Side-chain choices in a minibinder against a DUF7455 protein

A surface that mixes hydrocarbon with charge poses a chemical problem: a binder must cover the oily groups without stranding the polar ones away from water. This site on a DUF7455 domain-containing protein from Microbacterium is such a surface, with leucine, valine and phenylalanine lying among arginines and histidines.

Target sequence: MVPNADAPIEHVPSRLTSQDRCDACGAQAYIAATVNGSELLYCAHHGRRFAPRLRPLASRWTDETQRLGT

Starting minibinder, 78 residues: SNNGPMTPAEFKEFMKLVLRFAELVETPGSDRREKRRISREITRILRDAARLGVRPDVAEEYEYVKRMALELLARFAQ

Computed backbone of the complex, before any changes:
Amino acid sequence: MVPNADAPIEHVPSRLTSQDRCDACGAQAYIAATVNGSELLYCAHHGRRFAPRLRPLASRWTDETQRLGT
Amino acid sequence: SNNGPMTPAEFKEFMKLVLRFAELVETPGSDRREKRRISREITRILRDAARLGVRPDVAEEYEYVKRMALELLARFAQ
Repeated sequence: MVPNADAPIEHVPSRLTSQDRCDACGAQAYIAATVNGSELLYCAHHGRRFAPRLRPLASRWTDETQRLGT
Repeated sequence: SNNGPMTPAEFKEFMKLVLRFAELVETPGSDRREKRRISREITRILRDAARLGVRPDVAEEYEYVKRMALELLARFAQ
């Protein structure tokens, strides 16, 4: 997918980088959940596995797993 | 914490611990020693929170996670 929107897509970069690690397994995180002002980070697997329990508590849910498709 | 009401930082760690426990309890053949270790740690945290309370800004979320933790502990004990 070619970024076509104004600079915002390019200048609103992914919130997550390769330095962000899954809190469950240490793999690269692609999902972030904000709960009570704190952020929990998960790889695609654990983010999806935990979503039923975690997402209802989250004030913000960021899902960047689309980046796995490159 | 064992020094006062559960703080937001302690709640975050508790939630991570409960989610890890859920994964282990729900995975056949998972590490029994690790499940036991985590179950003891969850139980200690619940006891401390019952005695010392939780900060008001985590209280609602804490009750939700506590209920989840108790359900998982019951499953693990079976």

Every structure and binding outcome below came from computation rather than experiment. Each mutant was made from, and compared with, the best design up to that point, called the template.

1. The A22Q form of the binder was predicted to grip the target less tightly. Ala22, in helix 1, rested against target Arg53. Glutamine kept that contact and added a hydrogen bond to the backbone of target Arg49, so the contacts alone did not explain the loss. A larger side chain may have been awkward to accommodate.

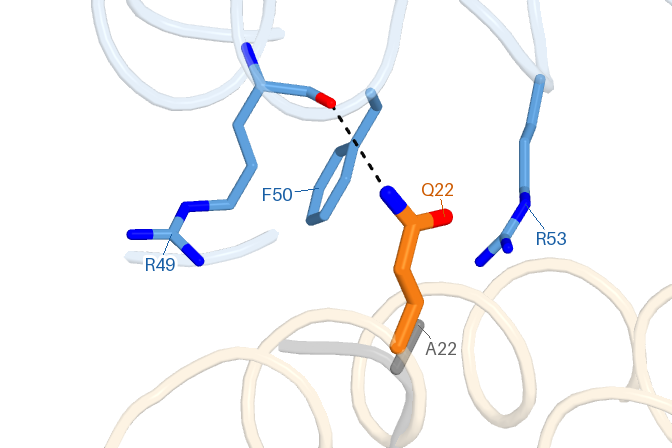
A22Q near target Arg49, Phe50 and Arg53, with the old side chain gray, the new one orange and target residues blue. These views use one predicted model apiece and draw its polar contacts as dashes; the text follows the consensus of the predictions, so the two can differ.

2. With L19H applied, predicted binding was greatly reduced. Leu19 of helix 1 lay against target Phe50, Arg53 and Leu54, whereas the mutant could not be placed reliably on the target. A polar imidazole ring was probably a poor substitute for hydrocarbon in this largely oily patch.

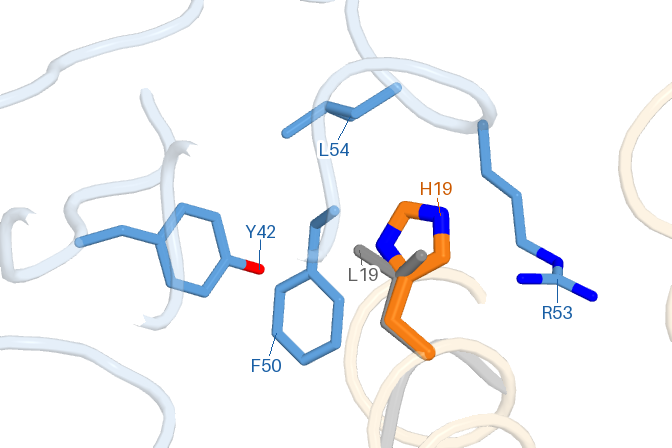
L19H overlaid on the template's pose, with target Tyr42, Phe50, Arg53 and Leu54.

3. V58I, in helix 3 of the binder, favored binding in the model. Both valine and isoleucine touched target Asn36, so no new partner appeared, although the extra carbon may have made the fit closer. This mutant became the template.

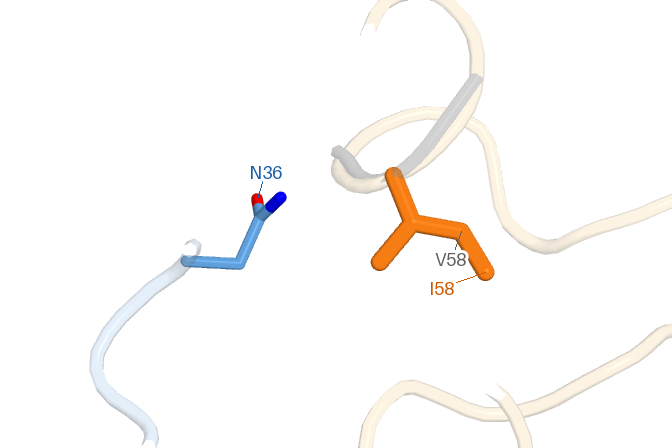
V58I beside target Asn36.

4. The takeaway for T27Y was that predicted binding deteriorated. Thr27, in a binder loop, formed a hydrogen bond to target Arg49, while tyrosine found no lasting partner. Both carry a hydroxyl, but the ring holds it much farther from the backbone, perhaps too far for this arginine.

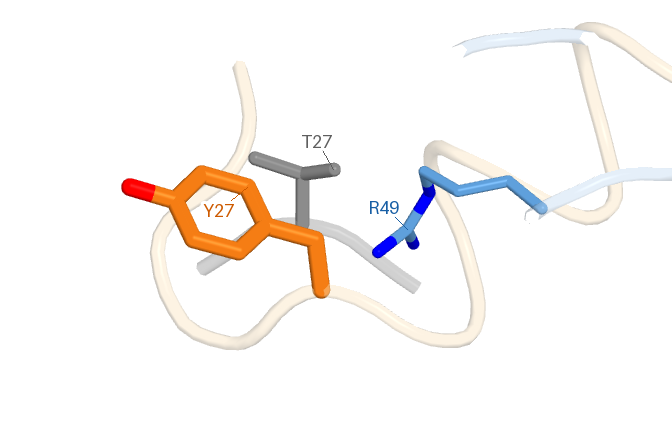
T27Y beside target Arg49.

5. The computed verdict on M15L was improved binding. Met15 of helix 1 touched target Val35 and Leu40. Leucine kept both and also reached target Leu54 and Leu57, although binder Lys12 lost contact with target Ser38. A branched hydrocarbon that met Leu57 may have suited this nonpolar patch better. The edit was carried forward.

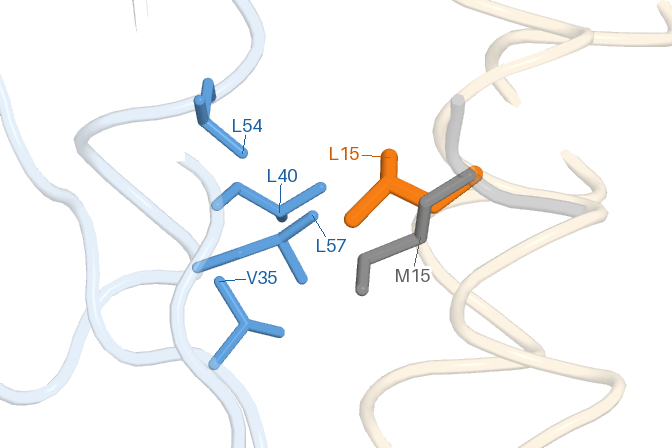
M15L among target Val35, Leu40, Leu54 and Leu57.

6. L72I left predicted binding essentially unchanged. Either isomer at this helix 3 position only grazed target Arg53, so moving the branch point probably had little to disturb. The template kept Leu72.

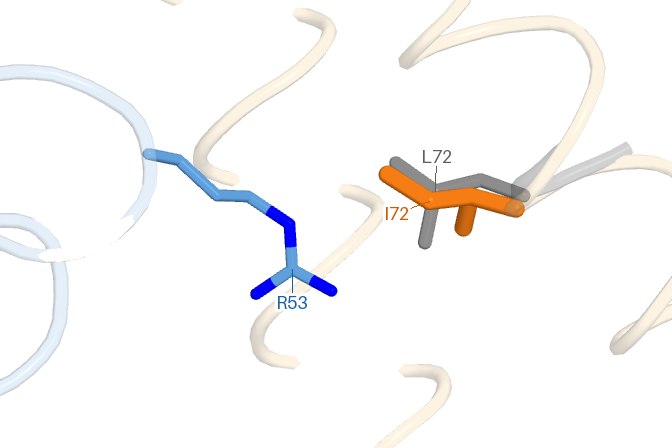
L72I near target Arg53.

7. The Y64Q form was expected to hold the target about as tightly as the template, and was not adopted. Glutamine, like tyrosine, leaned from helix 3 onto target Leu57, suggesting that the ring was dispensable. Nearby, binder Phe11 gained contact with target Val35, and binder Glu61 traded its contact with target Leu57 for a hydrogen bond to target Asn36.

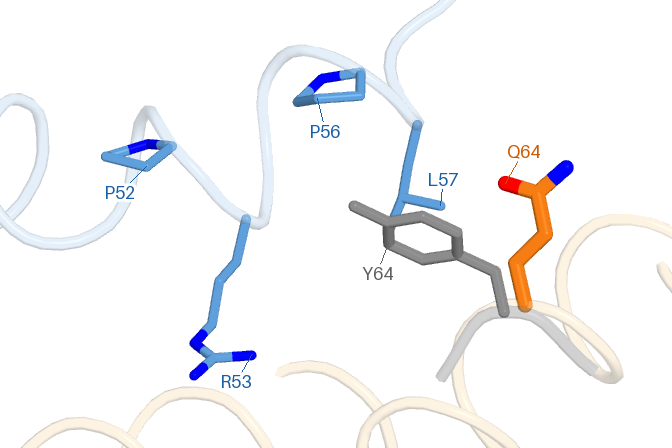
Y64Q with target Pro52, Arg53, Pro56 and Leu57.

8. With E26G in place, modelled binding was reduced. Glu26, at the end of helix 1, formed a salt bridge with target Arg53, and glycine offered no stable contact in return. A new bridge from binder Glu23 to target Arg49 apparently did not compensate. Glycine's flexibility may also have loosened the helix.

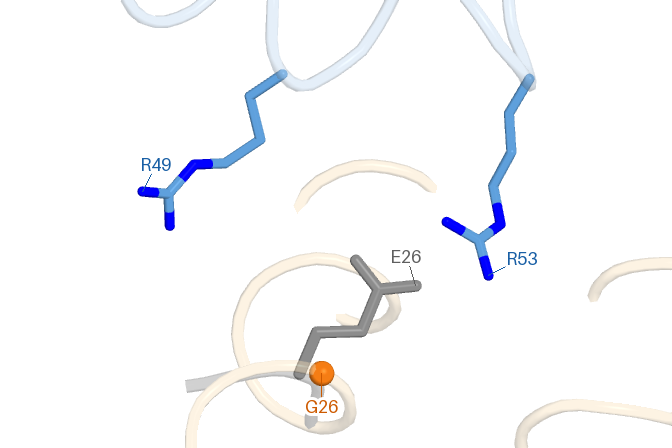
E26G near target Arg49 and Arg53.

9. F11Y, in helix 1 of the binder, strongly disfavored predicted binding. Phe11 only brushed target Val35. Tyrosine brushed target Leu57 as well, while binder Glu61 lost its contact with that leucine. These small shifts hardly explained so large a loss, though a hydroxyl buried without a partner could have been costly.

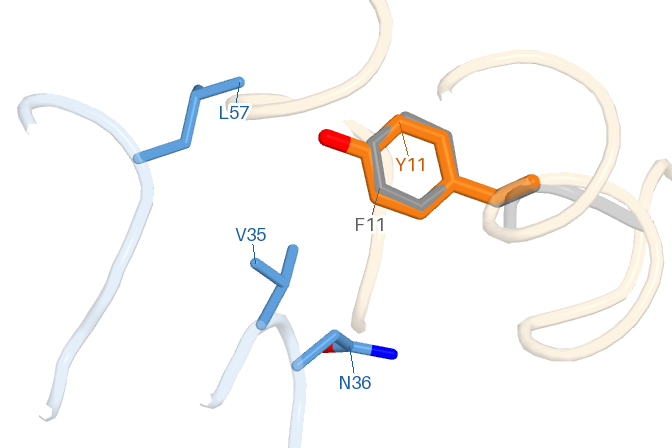
F11Y with target Val35, Asn36 and Leu57.

10. For P28E, the takeaway was that computed binding held steady. Neither proline nor glutamate at this loop position engaged the target consistently, so the new charge probably stayed in water. The template retained Pro28.

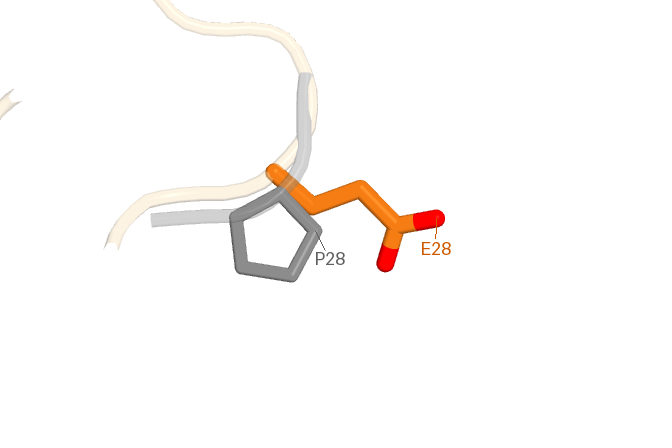
P28E, with no target residue close enough to be drawn.

11. The predicted verdict on E23W was sharply reduced binding. Binder Glu23, in helix 1, hydrogen-bonded to target His46 and, through its backbone, to target Arg49, while resting against Arg49 and neighboring Phe50. Tryptophan preserved the packing but neither bond, which suggested that bulk could not replace the polar pairing. Elsewhere, binder Glu26 gained a salt bridge to target Arg49, and binder Lys12 shifted from target Leu40 to Ser38.

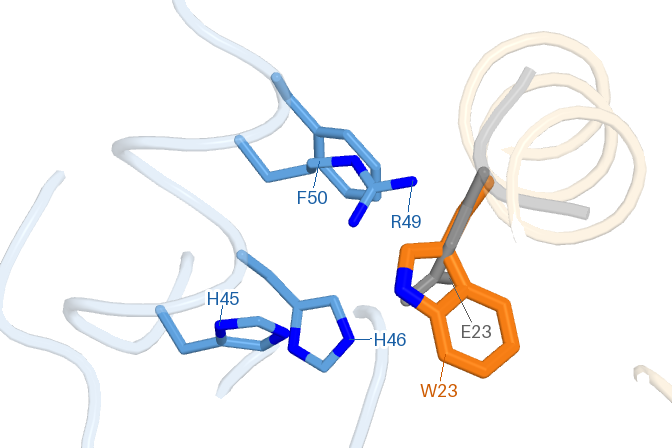
E23W with target His45, His46, Arg49 and Phe50.

12. A22E weakened binding in the model. Glutamate kept alanine's contact with target Arg53 and added a salt bridge, but binder Glu26 lost its own bridge to that arginine, and binder Glu23 lost contact with target Phe50. Binder Arg75 was no longer close to the like charge of Arg53, yet that relief was apparently insufficient. Together with A22Q, this suggested that position 22 favored a small residue.

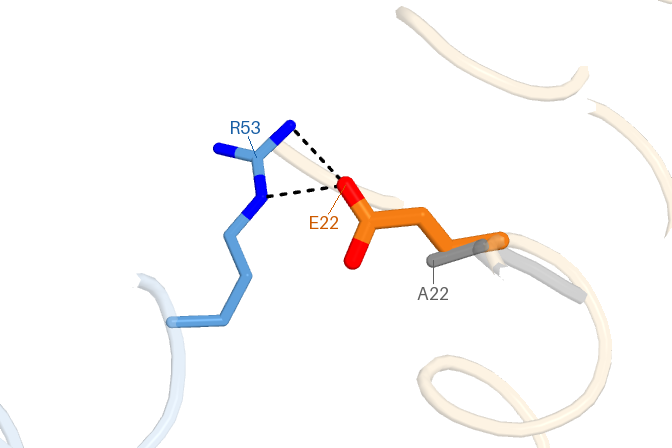
A22E beside target Arg53.

13. The K16Y form was predicted to grip the target far less tightly. Lys16 of helix 1 lay along target Asp23 and Leu40, whereas tyrosine touched only target Ala24. Binder Glu23 also exchanged packing against target Arg49 for a salt bridge. Lysine plausibly fitted because it offered a flexible hydrocarbon stem to the leucine and a positive charge near the aspartate.

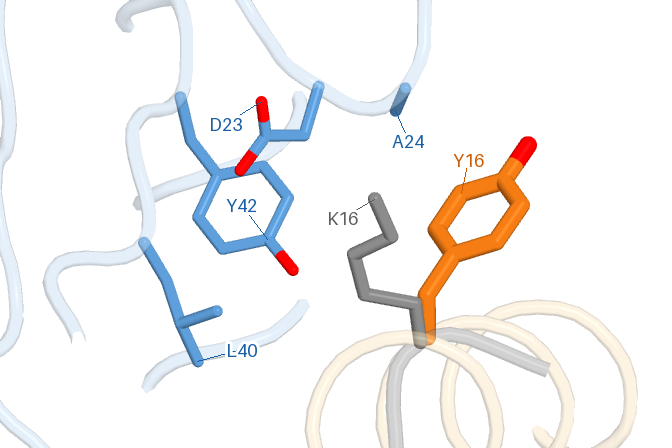
K16Y with target Asp23, Ala24, Leu40 and Tyr42.

14. With Y64I applied, predicted binding was maintained. Isoleucine preserved the contact with target Leu57, and binder Lys12 regained target Ser38. Aromatic, amide and aliphatic side chains had now served about equally at this position. The template stayed as it was.

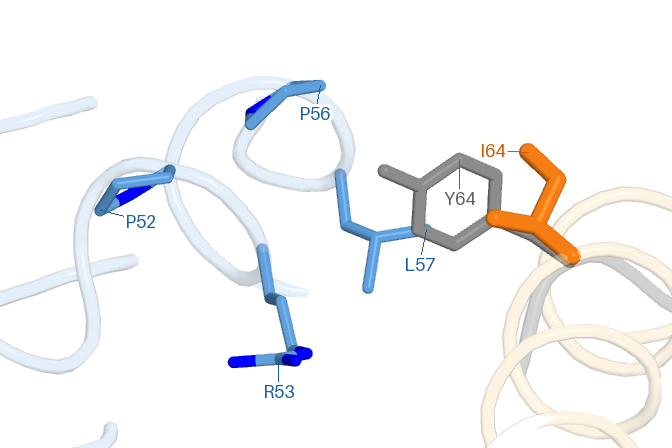
Y64I with target Pro52, Arg53, Pro56 and Leu57.

15. A50E/E61N/Y64I favored binding in the computation, and all three edits entered the template. Binder position 50, in helix 2, made no lasting contact before or after, and position 64 still touched target Leu57. Asn61, in helix 3, kept glutamate's packing against that leucine and added hydrogen bonds to its backbone and to target Asn36. Binder Lys12 also regained target Ser38. An amide can donate hydrogen bonds where a carboxylate cannot, a plausible source of the gain, but E61N was never tested alone.

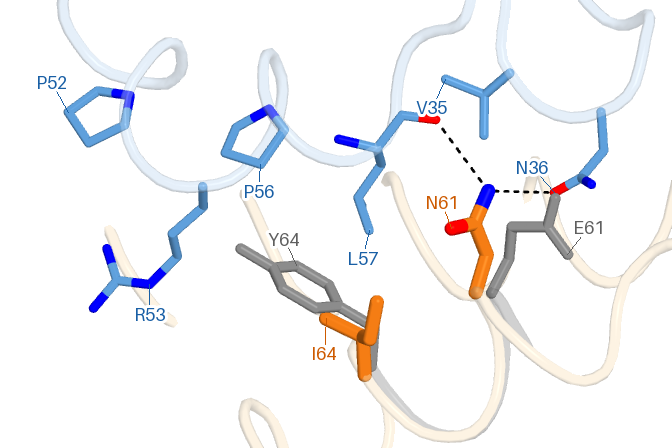
E61N/Y64I with target Val35, Asn36, Arg53 and Leu57.

16. The takeaway for E23T/V65K/M68Y was that predicted binding deteriorated severely. In the template, Glu23 engaged target His46, Arg49 and Phe50, while Val65 and Met68 of helix 3 touched target Leu57 and Arg53, respectively. No trustworthy bound arrangement emerged for the mutant. Removing the carboxylate, putting charge beside a leucine or adding a bulky ring could each have contributed.

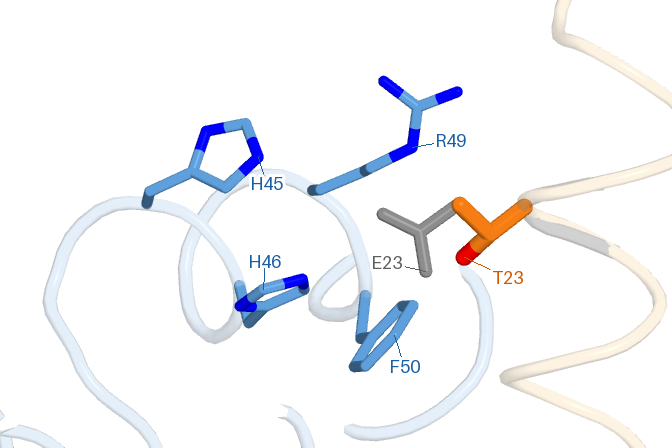
E23T overlaid on the template's pose, with target His45, His46, Arg49 and Phe50.

17. The modelled verdict on E50A/M68I/E71D was essentially unchanged binding, and the template was retained. Binder positions 50 and 71, the latter in helix 3, had no regular target partner in either form. Ile68 touched target Arg53 as methionine had, although binder Leu19 lost contact with that arginine. Unless the edits offset one another, Glu50 had contributed little to the earlier gain.

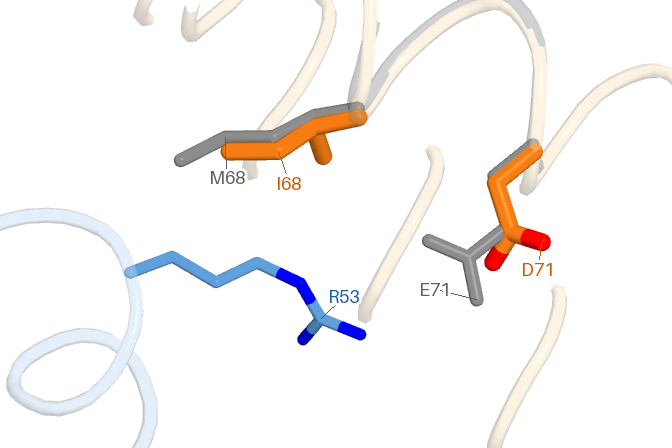
M68I/E71D near target Arg53.

18. M68E left predicted binding about the same and was not kept. Glutamate maintained methionine's contact with target Arg53 and added a salt bridge to it. Charged groups must shed some water to pair, and that cost may have cancelled the attraction.

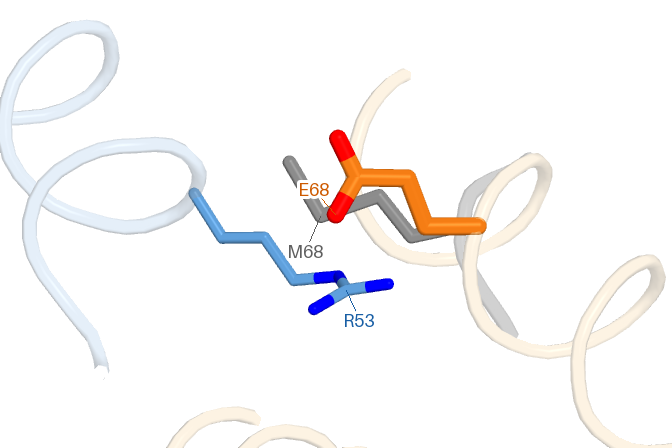
M68E beside target Arg53.

19. The L15V form was computed to grip the target about as tightly as the template, which kept Leu15. Leucine reached target Val35, Leu40, Leu54 and Leu57, whereas valine reached only Leu57, and binder Phe11 gained contact with target Asn36. Broad coverage was therefore unlikely to be leucine's whole advantage over methionine. Branching and contact with Leu57, both shared by valine, fitted the results better.

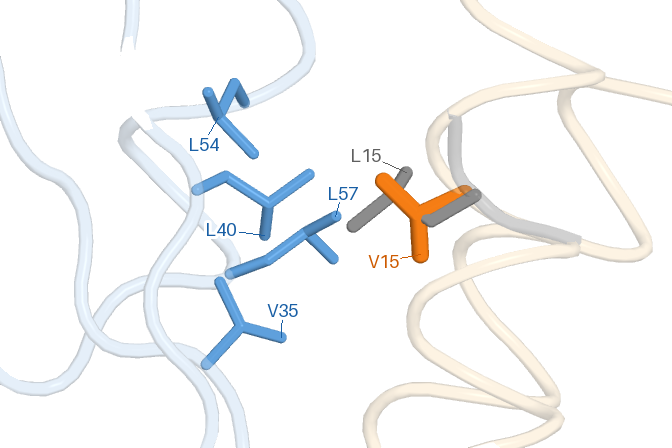
L15V among target Val35, Leu40, Leu54 and Leu57.

The best design overall was mutant 15, which carried M15L/A50E/V58I/E61N/Y64I relative to the start. It was predicted to bind far better than the starting minibinder, and its interface was modelled with confidence.

Final sequence: SNNGPMTPAEFKEFLKLVLRFAELVETPGSDRREKRRISREITRILRDAERLGVRPDIAENYEIVKRMALELLARFAQ

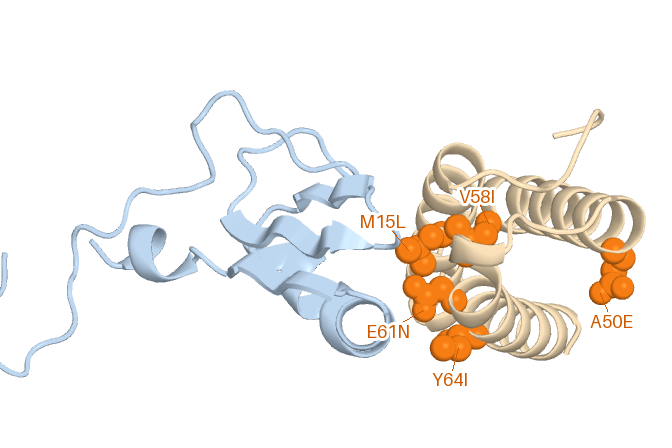
The final complex, with the target pale blue, the binder pale orange and side chains that differ from the start as orange spheres.

The predictions favored an interface carried mainly by binder helix 1. Its nonpolar part called for Phe11 near target Val35, a branched hydrocarbon at position 15 reaching target Leu57, and Leu19 against target Phe50 and Leu54. Around these, the models preferred Lys16 beside target Asp23 and Leu40, a small Ala22, and Glu23, Glu26 and loop residue Thr27 as polar partners for target His46, Arg53 and Arg49, respectively.

On helix 3, the predictions favored Ile58 against target Asn36 and, less certainly, Asn61 linking that asparagine to the backbone of target Leu57. Binder positions 64, 68 and 72, like loop position 28, tolerated change. The models argued against polar groups at binder positions 11 and 19, large rings at 16, 23 and 27, longer side chains at 22, and glycine at 26. Adding a salt bridge to target Arg53 was not, by itself, enough to improve predicted binding.